Client: The target is endonuclease YncB, of the thermonuclease family, from Hyphomicrobiales: MRAVNHSFSNLTFVGTALAIITLTTPAITMPICTGGDRAARQVTCIVDGDTGWERGRKWRAKGVDTPEISHADCAAEKHAGIAARDRLRELMAGGYEIEWSGARGSFGRDLVTVRLADGRDAGQVLITQGLSQPWPNDGNPWC

The starting nanobody, numbered sequentially, is: EVQLVESGGGLVQAGGSLRLSCVASGIILSDGLLAWYRQPPGNERDWVATIVGSWIFYADSVKGRFTVSRDNAKNTLYLQMNSLEPEDTATYYCWDGVNKIWGQGTLVTVSS

This is the structural model for those sequences.
């Protein structure tokens, strides 16, 4: 008698249940920039609510000014800046495109629009949420 | 007319609790930046907490004792204050950072 199609084992087909692993990964947010040599490493990451890197190219969101994290004038500004950064990361994780304006700001950063997959301008979304303000601006509304 | 009105302040013993309410009228409280501030007697206004959508931040002095929440159906922002200390004595203000509107404040006095 031959075992056609049978497996034994313990000779069962050890259908190891290579279980159907449903990976419920959390939604990936854009990484926060760390470390140097960002151009050489061709990083894509977020610095703060109006500054990031796209495949080693540093960009600055055009026409907006987010609250400062490192040089904040008060604790409320610092925490608004952290919220702005993390909100931008969340918005961009849903899909985006960098629209390069061809103009440069200070320190050689390219001025851009961060265009969300739904067509919204991420900088304008942050302004509507009180997480950014137009540039130029009339001071520090977070303090 | 657009305004924010705080309520729920009063006199409470140290270790007690209060819940402050901030009700908006003439606008819908946005999912944008909303905050609580406080002004202790004779001092400058201090930041207490900020809520933006699902993100919530607290000043170190209140973390673990105070909780911000909102009820969109009631157009209301809340501040639950537990384990109150005399140094929490202040006038508490809500702020809508999108519309740039302050409430008129509600006084909280914590006695020892």
């Amino acid at each position: 008698m031959r075992a056609v199609n049978h497996s034994f084992s313990n000779l069962t087909f050890v259908g190891t249940a290579l279980a159907i692993i449903t990976l419920t990964t959390p939604a990936i947010t854009m990484p926060i920039c760390t470390g140097g040599d960002r151009a050489a490493r061709q990083v894509t990451c977020i610095v703060d609510g109006d500054t990031g890197w796209e495949r080693g190219r540093k960009w600055r969101a055009k026409g907006v000014d987010t609250p400062e994290i490192s040089h904040a004038d008060c604790a409320a500004e610092k925490h608004a800046g952290i919220a702005a950064r993390d909100r931008l990361r969340e918005l961009m994780a849903g899909g985006y495109e960098i629209e390069w304006s061809g103009a440069r700001g200070s320190f050689g950063r390219d001025l851009v629009t961060v265009r969300l997959a739904d067509g919204r301008d991420a900088g304008q979304v942050l302004i509507t949420q009180g997480l950014s303000q137009p540039w130029p601006n009339d001071g520090n509304p977070w303090c | 007319e657009v305004q924010l009105v705080e309520s729920g302040g009063g006199l409470v013993q140290a270790g007690g609790s209060l819940r402050l309410s901030c009700v908006a009228s003439g606008i819908i409280l946005s999912d944008g930046l909303l905050a609580w501030y406080r002004q202790p007697p004779g001092n400058e206004r201090d930041w207490v907490a900020t809520i933006v959508g699902s993100w919530i931040f607290y000043a170190d002095s209140v973390k673990g004792r105070f909780t911000v929440s909102r009820d969109n159906a009631k157009n209301t922002l809340y501040l639950q204050m537990n384990s109150l200390e005399p140094e929490d004595t202040a006038t508490y203000y809500c702020w809508d950072g999108v519309n740039k509107i302050w409430g008129q404040g509600t006084l909280v006095t914590v006695s020892s």

Consultant: All structures and outcomes here are computed predictions, and real binding may differ.

Client: Trial 1 is L33→Y in the nanobody's CDR1. What does the leucine touch, and what happens?

Consultant: The starting design has no reliable placement on the target, so no contacts can be assigned. The variant ranks worse. It is also unplaced, which leaves no structural explanation.

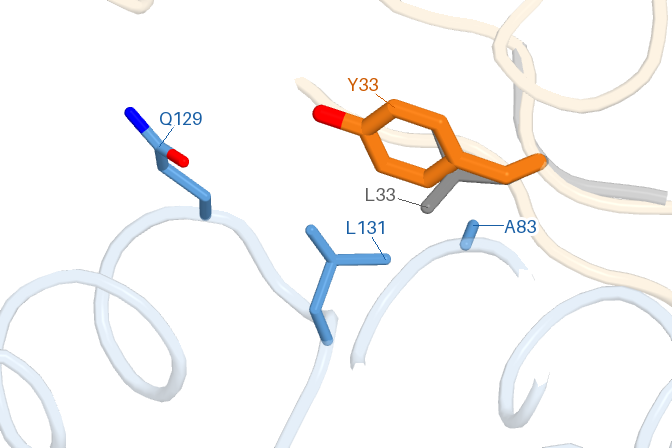
L33→Y near target A83, Q129 and L131, with the old binder overlaid on the new pose; close-ups show old side chains gray, new ones orange and target residues blue. These views use one predicted model apiece and draw its polar contacts as dashes; the text goes by what most predictions agree on, which may be fewer bonds.

Client: Trial 2 returns to the start for D31→N in CDR1 and G97→F in CDR3, neither with known contacts.

Consultant: This is a poorer predicted binder. Its placement stays uncertain, and the two edits cannot be judged separately.

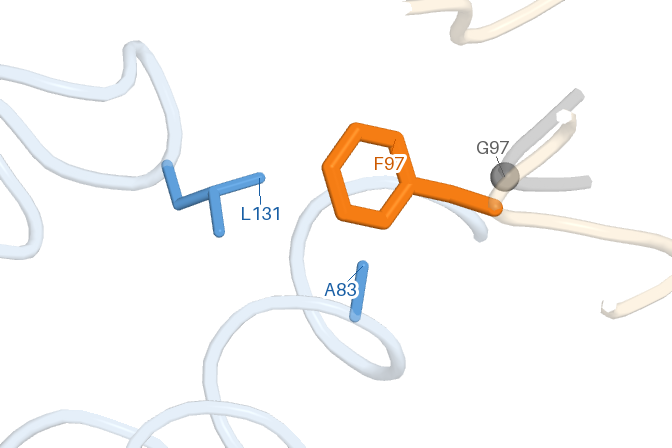
G97→F with target A83 and L131, the old binder overlaid on the new pose.

Client: Trial 3, also from the unplaced start, combines W55→Y in CDR2 with V98→A and K100→R in CDR3.

Consultant: It ranks far better and becomes the incumbent, the design to beat. A credible pose appears: Y55 rests against target D86 and hydrogen-bonds to E90, A98 sits against target Q129, and R100 grazes target S132, Q133 and P134. Both loops now have a foothold, though no single edit can take the credit.

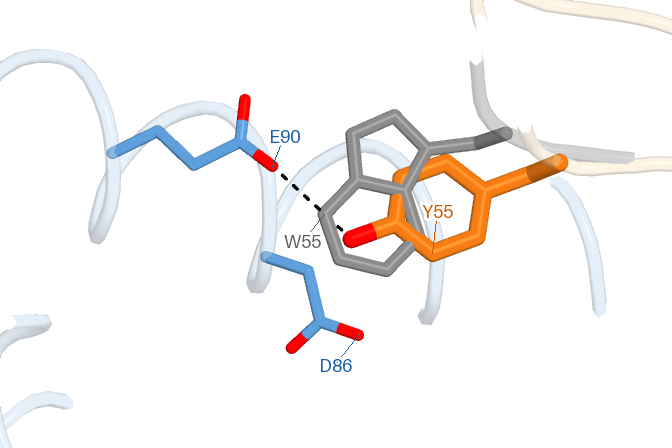
W55→Y with target D86 and E90.

Client: Trial 4 makes V52→A and S54→R in CDR2. The valine leans on target L131, while the serine has no consistent partner.

Consultant: The pair ranks better, and both edits carry forward. R54 forms a salt bridge with target E90, A52 only brushes target A83 and L131, and Y55 gains contact with A83. A positive charge suits this acidic stretch of helix, and the smaller alanine may let the loop settle closer; either could contribute.

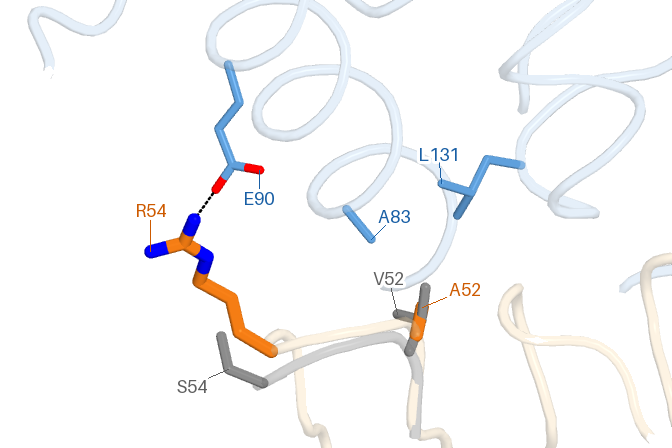
V52→A and S54→R with target A83, E90 and L131.

Client: Trial 5 is G32→A in CDR1, where the glycine just reaches target Q129.

Consultant: That makes a far poorer predicted binder. A32 holds no lasting contact, and the binder's A98 loses its seat against Q129. The loop may need glycine's backbone freedom, or lack room for even a methyl group.

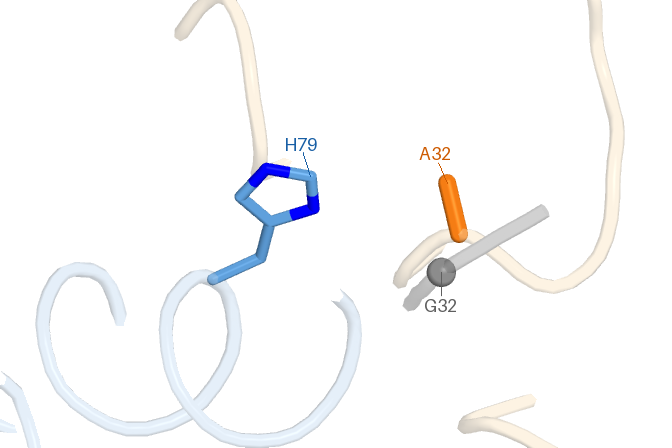
G32→A with target H79, the old binder overlaid on the new pose.

Client: Trial 6 has F57→Y in CDR2, G97→S and R100→L. In the incumbent, F57 lies against target H79 and I82, G97 skims target G130, and R100 pairs with target D138 while resting on P141.

Consultant: It ranks worse. Y57 keeps the ring's contacts and adds target A83, which Y55 loses. S97 hydrogen-bonds to target W142 and the G130 backbone. L100, however, forms no salt bridge and hardly reaches P141. Losing the charge pair may outweigh the new bonds, but the edits are not separated.

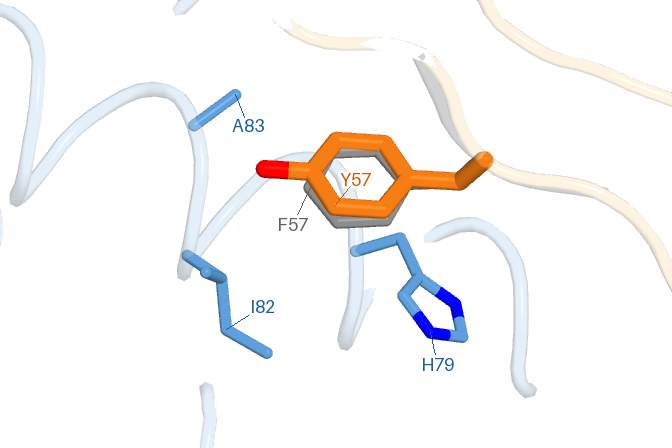
F57→Y with target H79, I82 and A83.

Client: Trial 7 tries G53→L in CDR2, A98→V and R100→K. G53 has no regular partner, A98 meets target Q129, and R100 holds target D138 and P141.

Consultant: The result ranks far worse. L53 reaches target R87 and Q129, V98 spans target T128 and Q129, and F57 gains target A83. K100 stays positive yet loses the salt bridge and most of the P141 contact, perhaps because lysine lacks arginine's broad, flat tip. Any of these edits could be responsible.

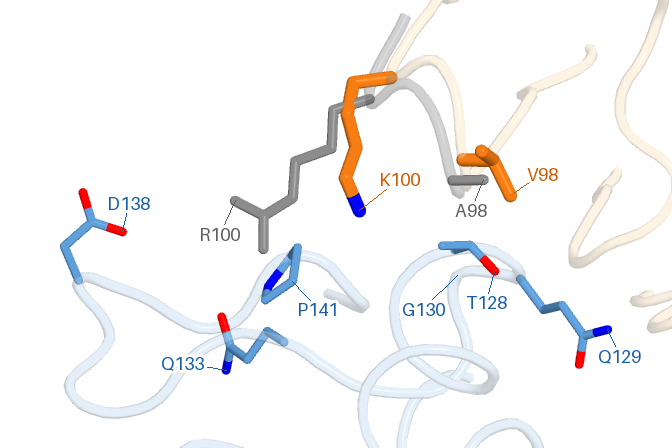
A98→V and R100→K with target T128, Q129, G130, Q133, D138 and P141.

Client: Trial 8 takes A98→V alone, again replacing the alanine against target Q129.

Consultant: By itself it ranks far worse, so it could account for the previous drop. Valine keeps Q129 and adds target T128, and those contacts do not explain the loss. Its branched side chain may fit awkwardly in this particular version of the loop.

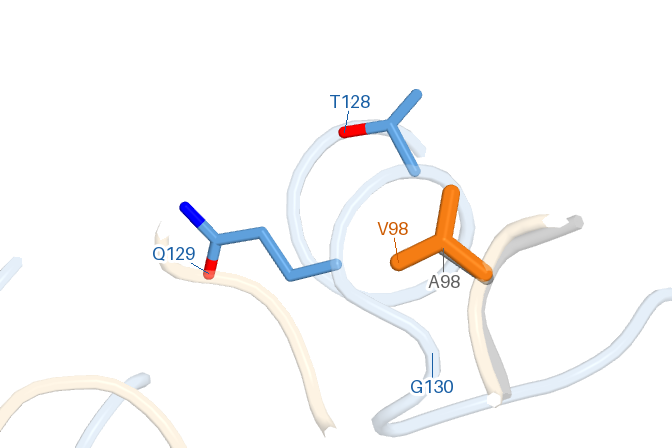
A98→V with target T128, Q129 and G130.

Client: Trial 9 is N99→T in CDR3. The asparagine makes no persistent contact with the target.

Consultant: This is a better predicted binder and the new incumbent. Threonine makes none either, but the binder's L33 now meets target W142. The benefit is probably indirect, perhaps through the shape of CDR3.

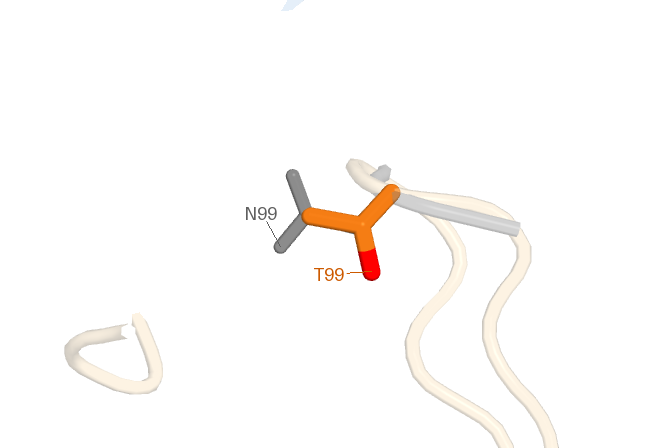
N99→T, with no target residue near enough to draw.

Client: Trial 10 combines L33→T, Y55→F and G97→V. L33 nestles against target A80, L131 and W142, with a backbone hydrogen bond to Q129. Y55 covers target A83, D86 and E90, hydrogen-bonding to the last. G97 skims target G130.

Consultant: Together they rank far worse. T33 keeps the backbone bond and adds bonds to the target's Q129 and G130 backbone, but gives up leucine's hydrophobic contacts. F55 loses E90, while V97 presses against target G130, P141 and W142. Elsewhere, the binder's W95 and R100 gain bonds to the target backbone, but W95 leaves W142 and F57 trades target I82 for A83. New polar bonds may be poor compensation for disturbed hydrophobic packing.

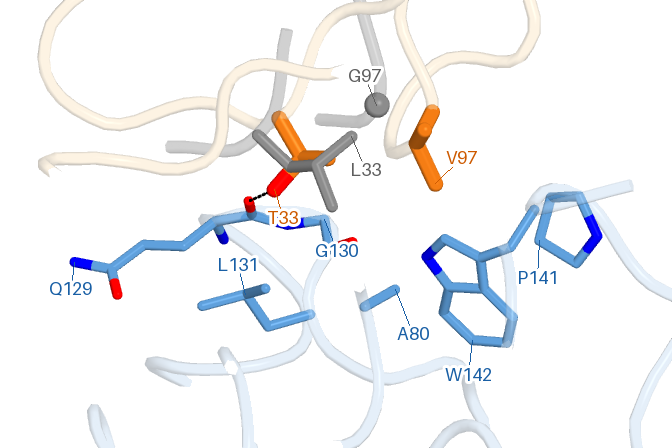
L33→T and G97→V with target A80, Q129, G130, L131, P141 and W142.

Client: Trial 11 makes G32→K and G97→L. These glycines lightly touch target Q129 and G130, respectively.

Consultant: The variant is a far poorer predicted binder, and it can no longer be placed reliably. Long side chains may not fit where the binder's backbone approaches so closely, although either edit could be the cause.

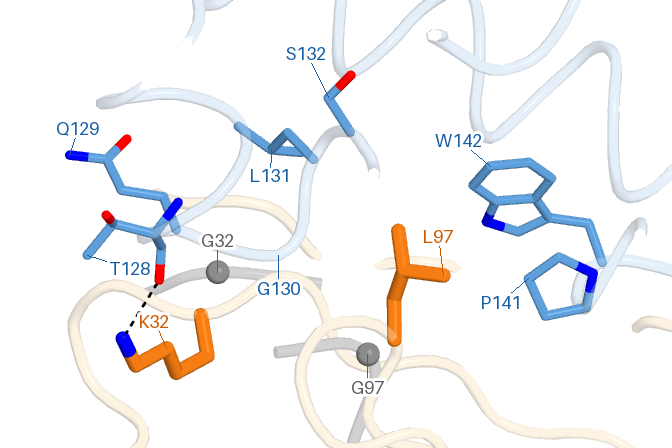
G97→L and G32→K with target T128 through S132, P141 and W142.

Client: Trial 12 has A52→I, Y55→V and, in CDR3, W95→F. A52 brushes target A83 and L131, Y55 covers target A83, D86 and E90, and W95 lies against target P141 and W142.

Consultant: This ranks far worse. I52 sits more firmly against its partners, but V55 disengages and F95 retains only a faint touch on P141. The binder also loses L33's contact with W142, F57's with I82 and R54's salt bridge. Added bulk at 52 might shift the binder, or the smaller ring at 95 might weaken an anchor.

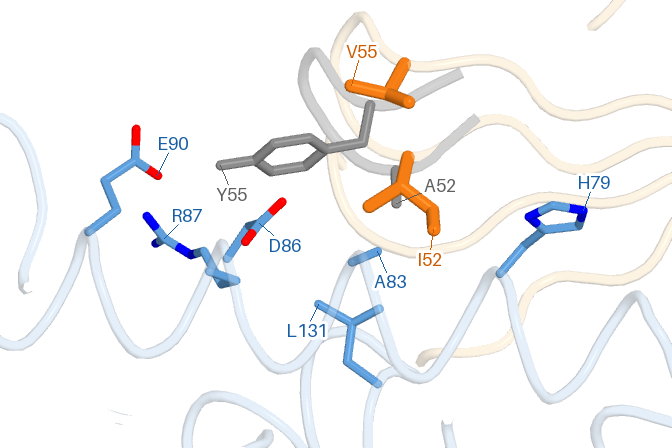
Y55→V and A52→I with target H79, A83, D86, R87, E90 and L131.

Client: Trial 13 is L33→H alone, replacing the leucine against target A80, L131 and W142.

Consultant: Histidine ranks far worse. It keeps those contacts and the backbone bond to target Q129, and even adds a hydrogen bond to the target's G130 backbone. Contacts alone do not explain this; a polar ring may be costly to bury in a hydrophobic patch.

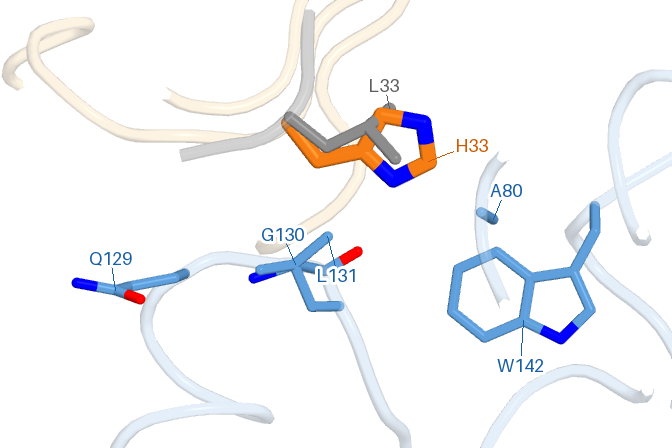
L33→H with target A80, Q129, G130, L131 and W142.

Client: Trial 14 is Y55→S, removing the ring that covers target A83 and D86 and hydrogen-bonds to E90.

Consultant: It ranks about the same, and the incumbent stays. Serine merely grazes A83 and D86, with no bond to E90. Tyrosine's contacts therefore seem dispensable here, possibly because R54 already engages E90 in the incumbent.

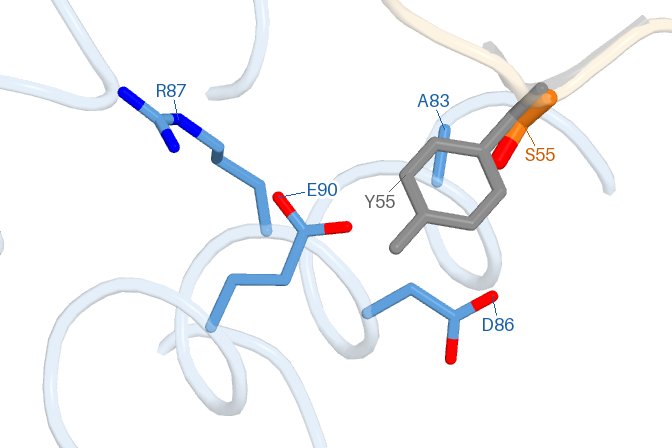
Y55→S with target A83, D86, R87 and E90.

Client: Trial 15 makes only G97→Q, where the glycine skims target G130.

Consultant: The design ranks far worse and loses its dependable pose. This isolates position 97, and agrees with the poorer results whenever phenylalanine, serine, valine or leucine appears there alongside other edits. The likely need is minimal bulk or a flexible backbone.

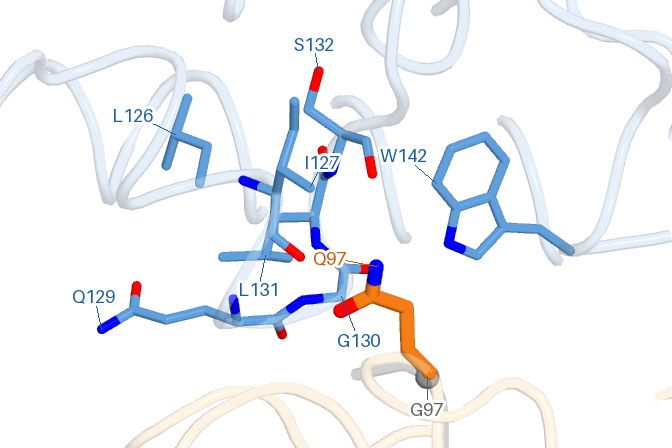
G97→Q overlaid on the earlier design's pose, with target L126, I127, Q129 through S132 and W142.

Client: Trial 16 pairs Y55→F with A98→V. Y55 has its contacts with target A83, D86 and E90, while A98 now only brushes target T128, Q129 and G130.

Consultant: The ranking is essentially unchanged, so neither edit is kept. F55 lies along target A83, D86, R87 and E90 without the hydrogen bond, V98 meets Q129, and F57 gains A83. Valine's penalty in trial 8 evidently depends on context: T99 or F55 may accommodate or offset it.

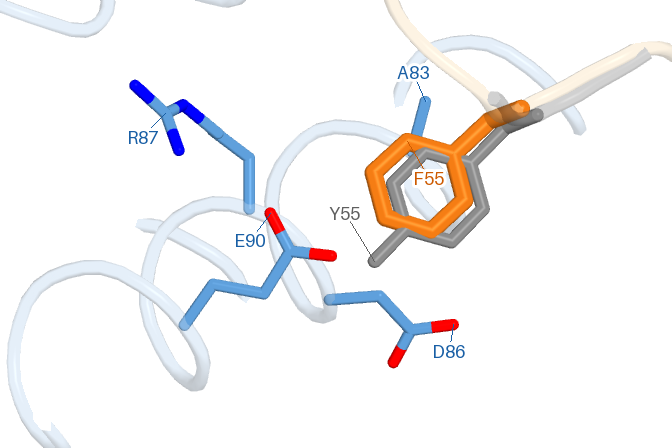
Y55→F with target A83, D86, R87 and E90.

Client: Trial 17 is L29→S in CDR1. The leucine has no stable contact with the target.

Consultant: Serine gives a better predicted binder and takes over as the incumbent. It lightly touches target T128 and Q129, while L33 loses target W142. Such small changes hardly explain the gain, but a small polar residue may suit this edge better than an unused hydrophobic one.

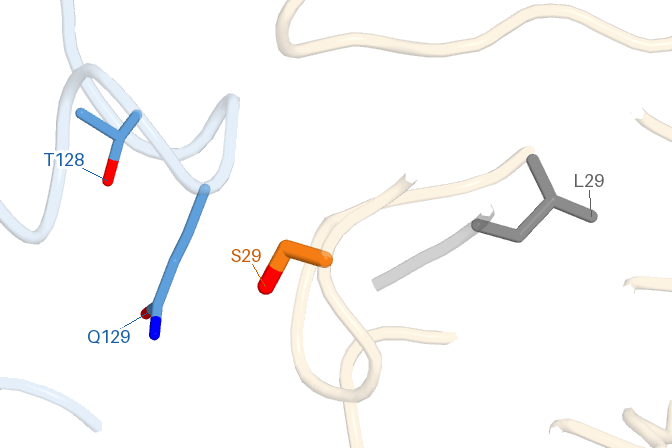
L29→S with target T128 and Q129, the old binder overlaid on the new pose.

Client: Trial 18 is R54→H, replacing the arginine that forms a salt bridge with target E90.

Consultant: It ranks about level, so arginine stays. Histidine hydrogen-bonds to E90, suggesting that a polar partner can serve without a full charge pair.

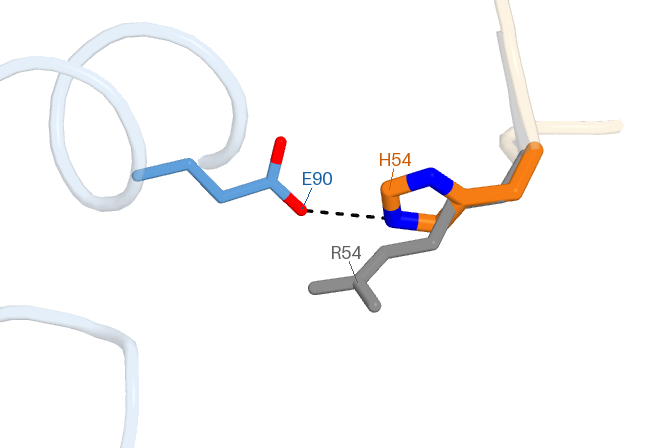
R54→H with target E90.

Client: Which design comes out best overall?

Consultant: The one from trial 17, carrying L29→S, V52→A, S54→R, W55→Y, V98→A, N99→T and K100→R. It ranks far better than the start and has a confidently predicted interface. Its sequence is: EVQLVESGGGLVQAGGSLRLSCVASGIISSDGLLAWYRQPPGNERDWVATIAGRYIFYADSVKGRFTVSRDNAKNTLYLQMNSLEPEDTATYYCWDGATRIWGQGTLVTVSS

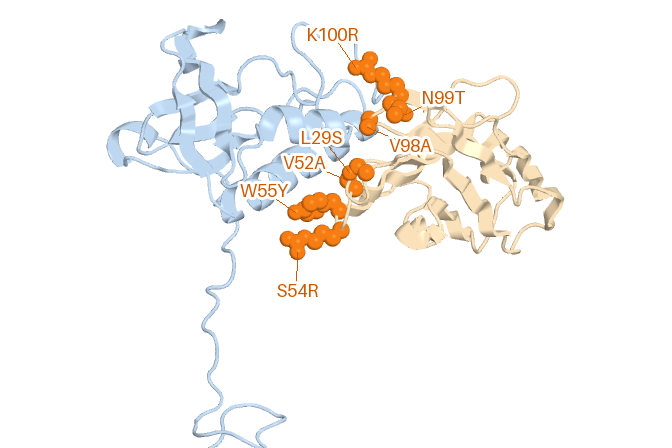
The final complex, with the target pale blue, the binder pale orange and side chains that differ from the start as orange spheres.

Client: What does this target want from a binder?

Consultant: The predictions favor hydrophobic and aromatic cover over its helix and nearby loops. Binder L33 fits against target A80 and L131, with a backbone bond to Q129. F57 covers target H79 and I82, and W95 covers target P141 and W142. In the framework, W47 lies on target A75, A76 and H79, and Y37 hydrogen-bonds to the W142 backbone, though neither is tested by an edit.

Around these, the predictions favor arginine or histidine at binder position 54, facing target E90. Arginine is the best-supported choice at 100, where it finally rests on target P141 and hydrogen-bonds to Q133, though it is never changed alone. Position 55 is forgiving, and serine at 29 and threonine at 99 help with little or no direct contact.

Keep glycine at binder positions 32 and 97, with alanine the safer choice at 52 and 98. Avoid polar replacements for L33 and bulk facing target Q129 and G130, where extra contacts repeatedly fail to make a better predicted binder.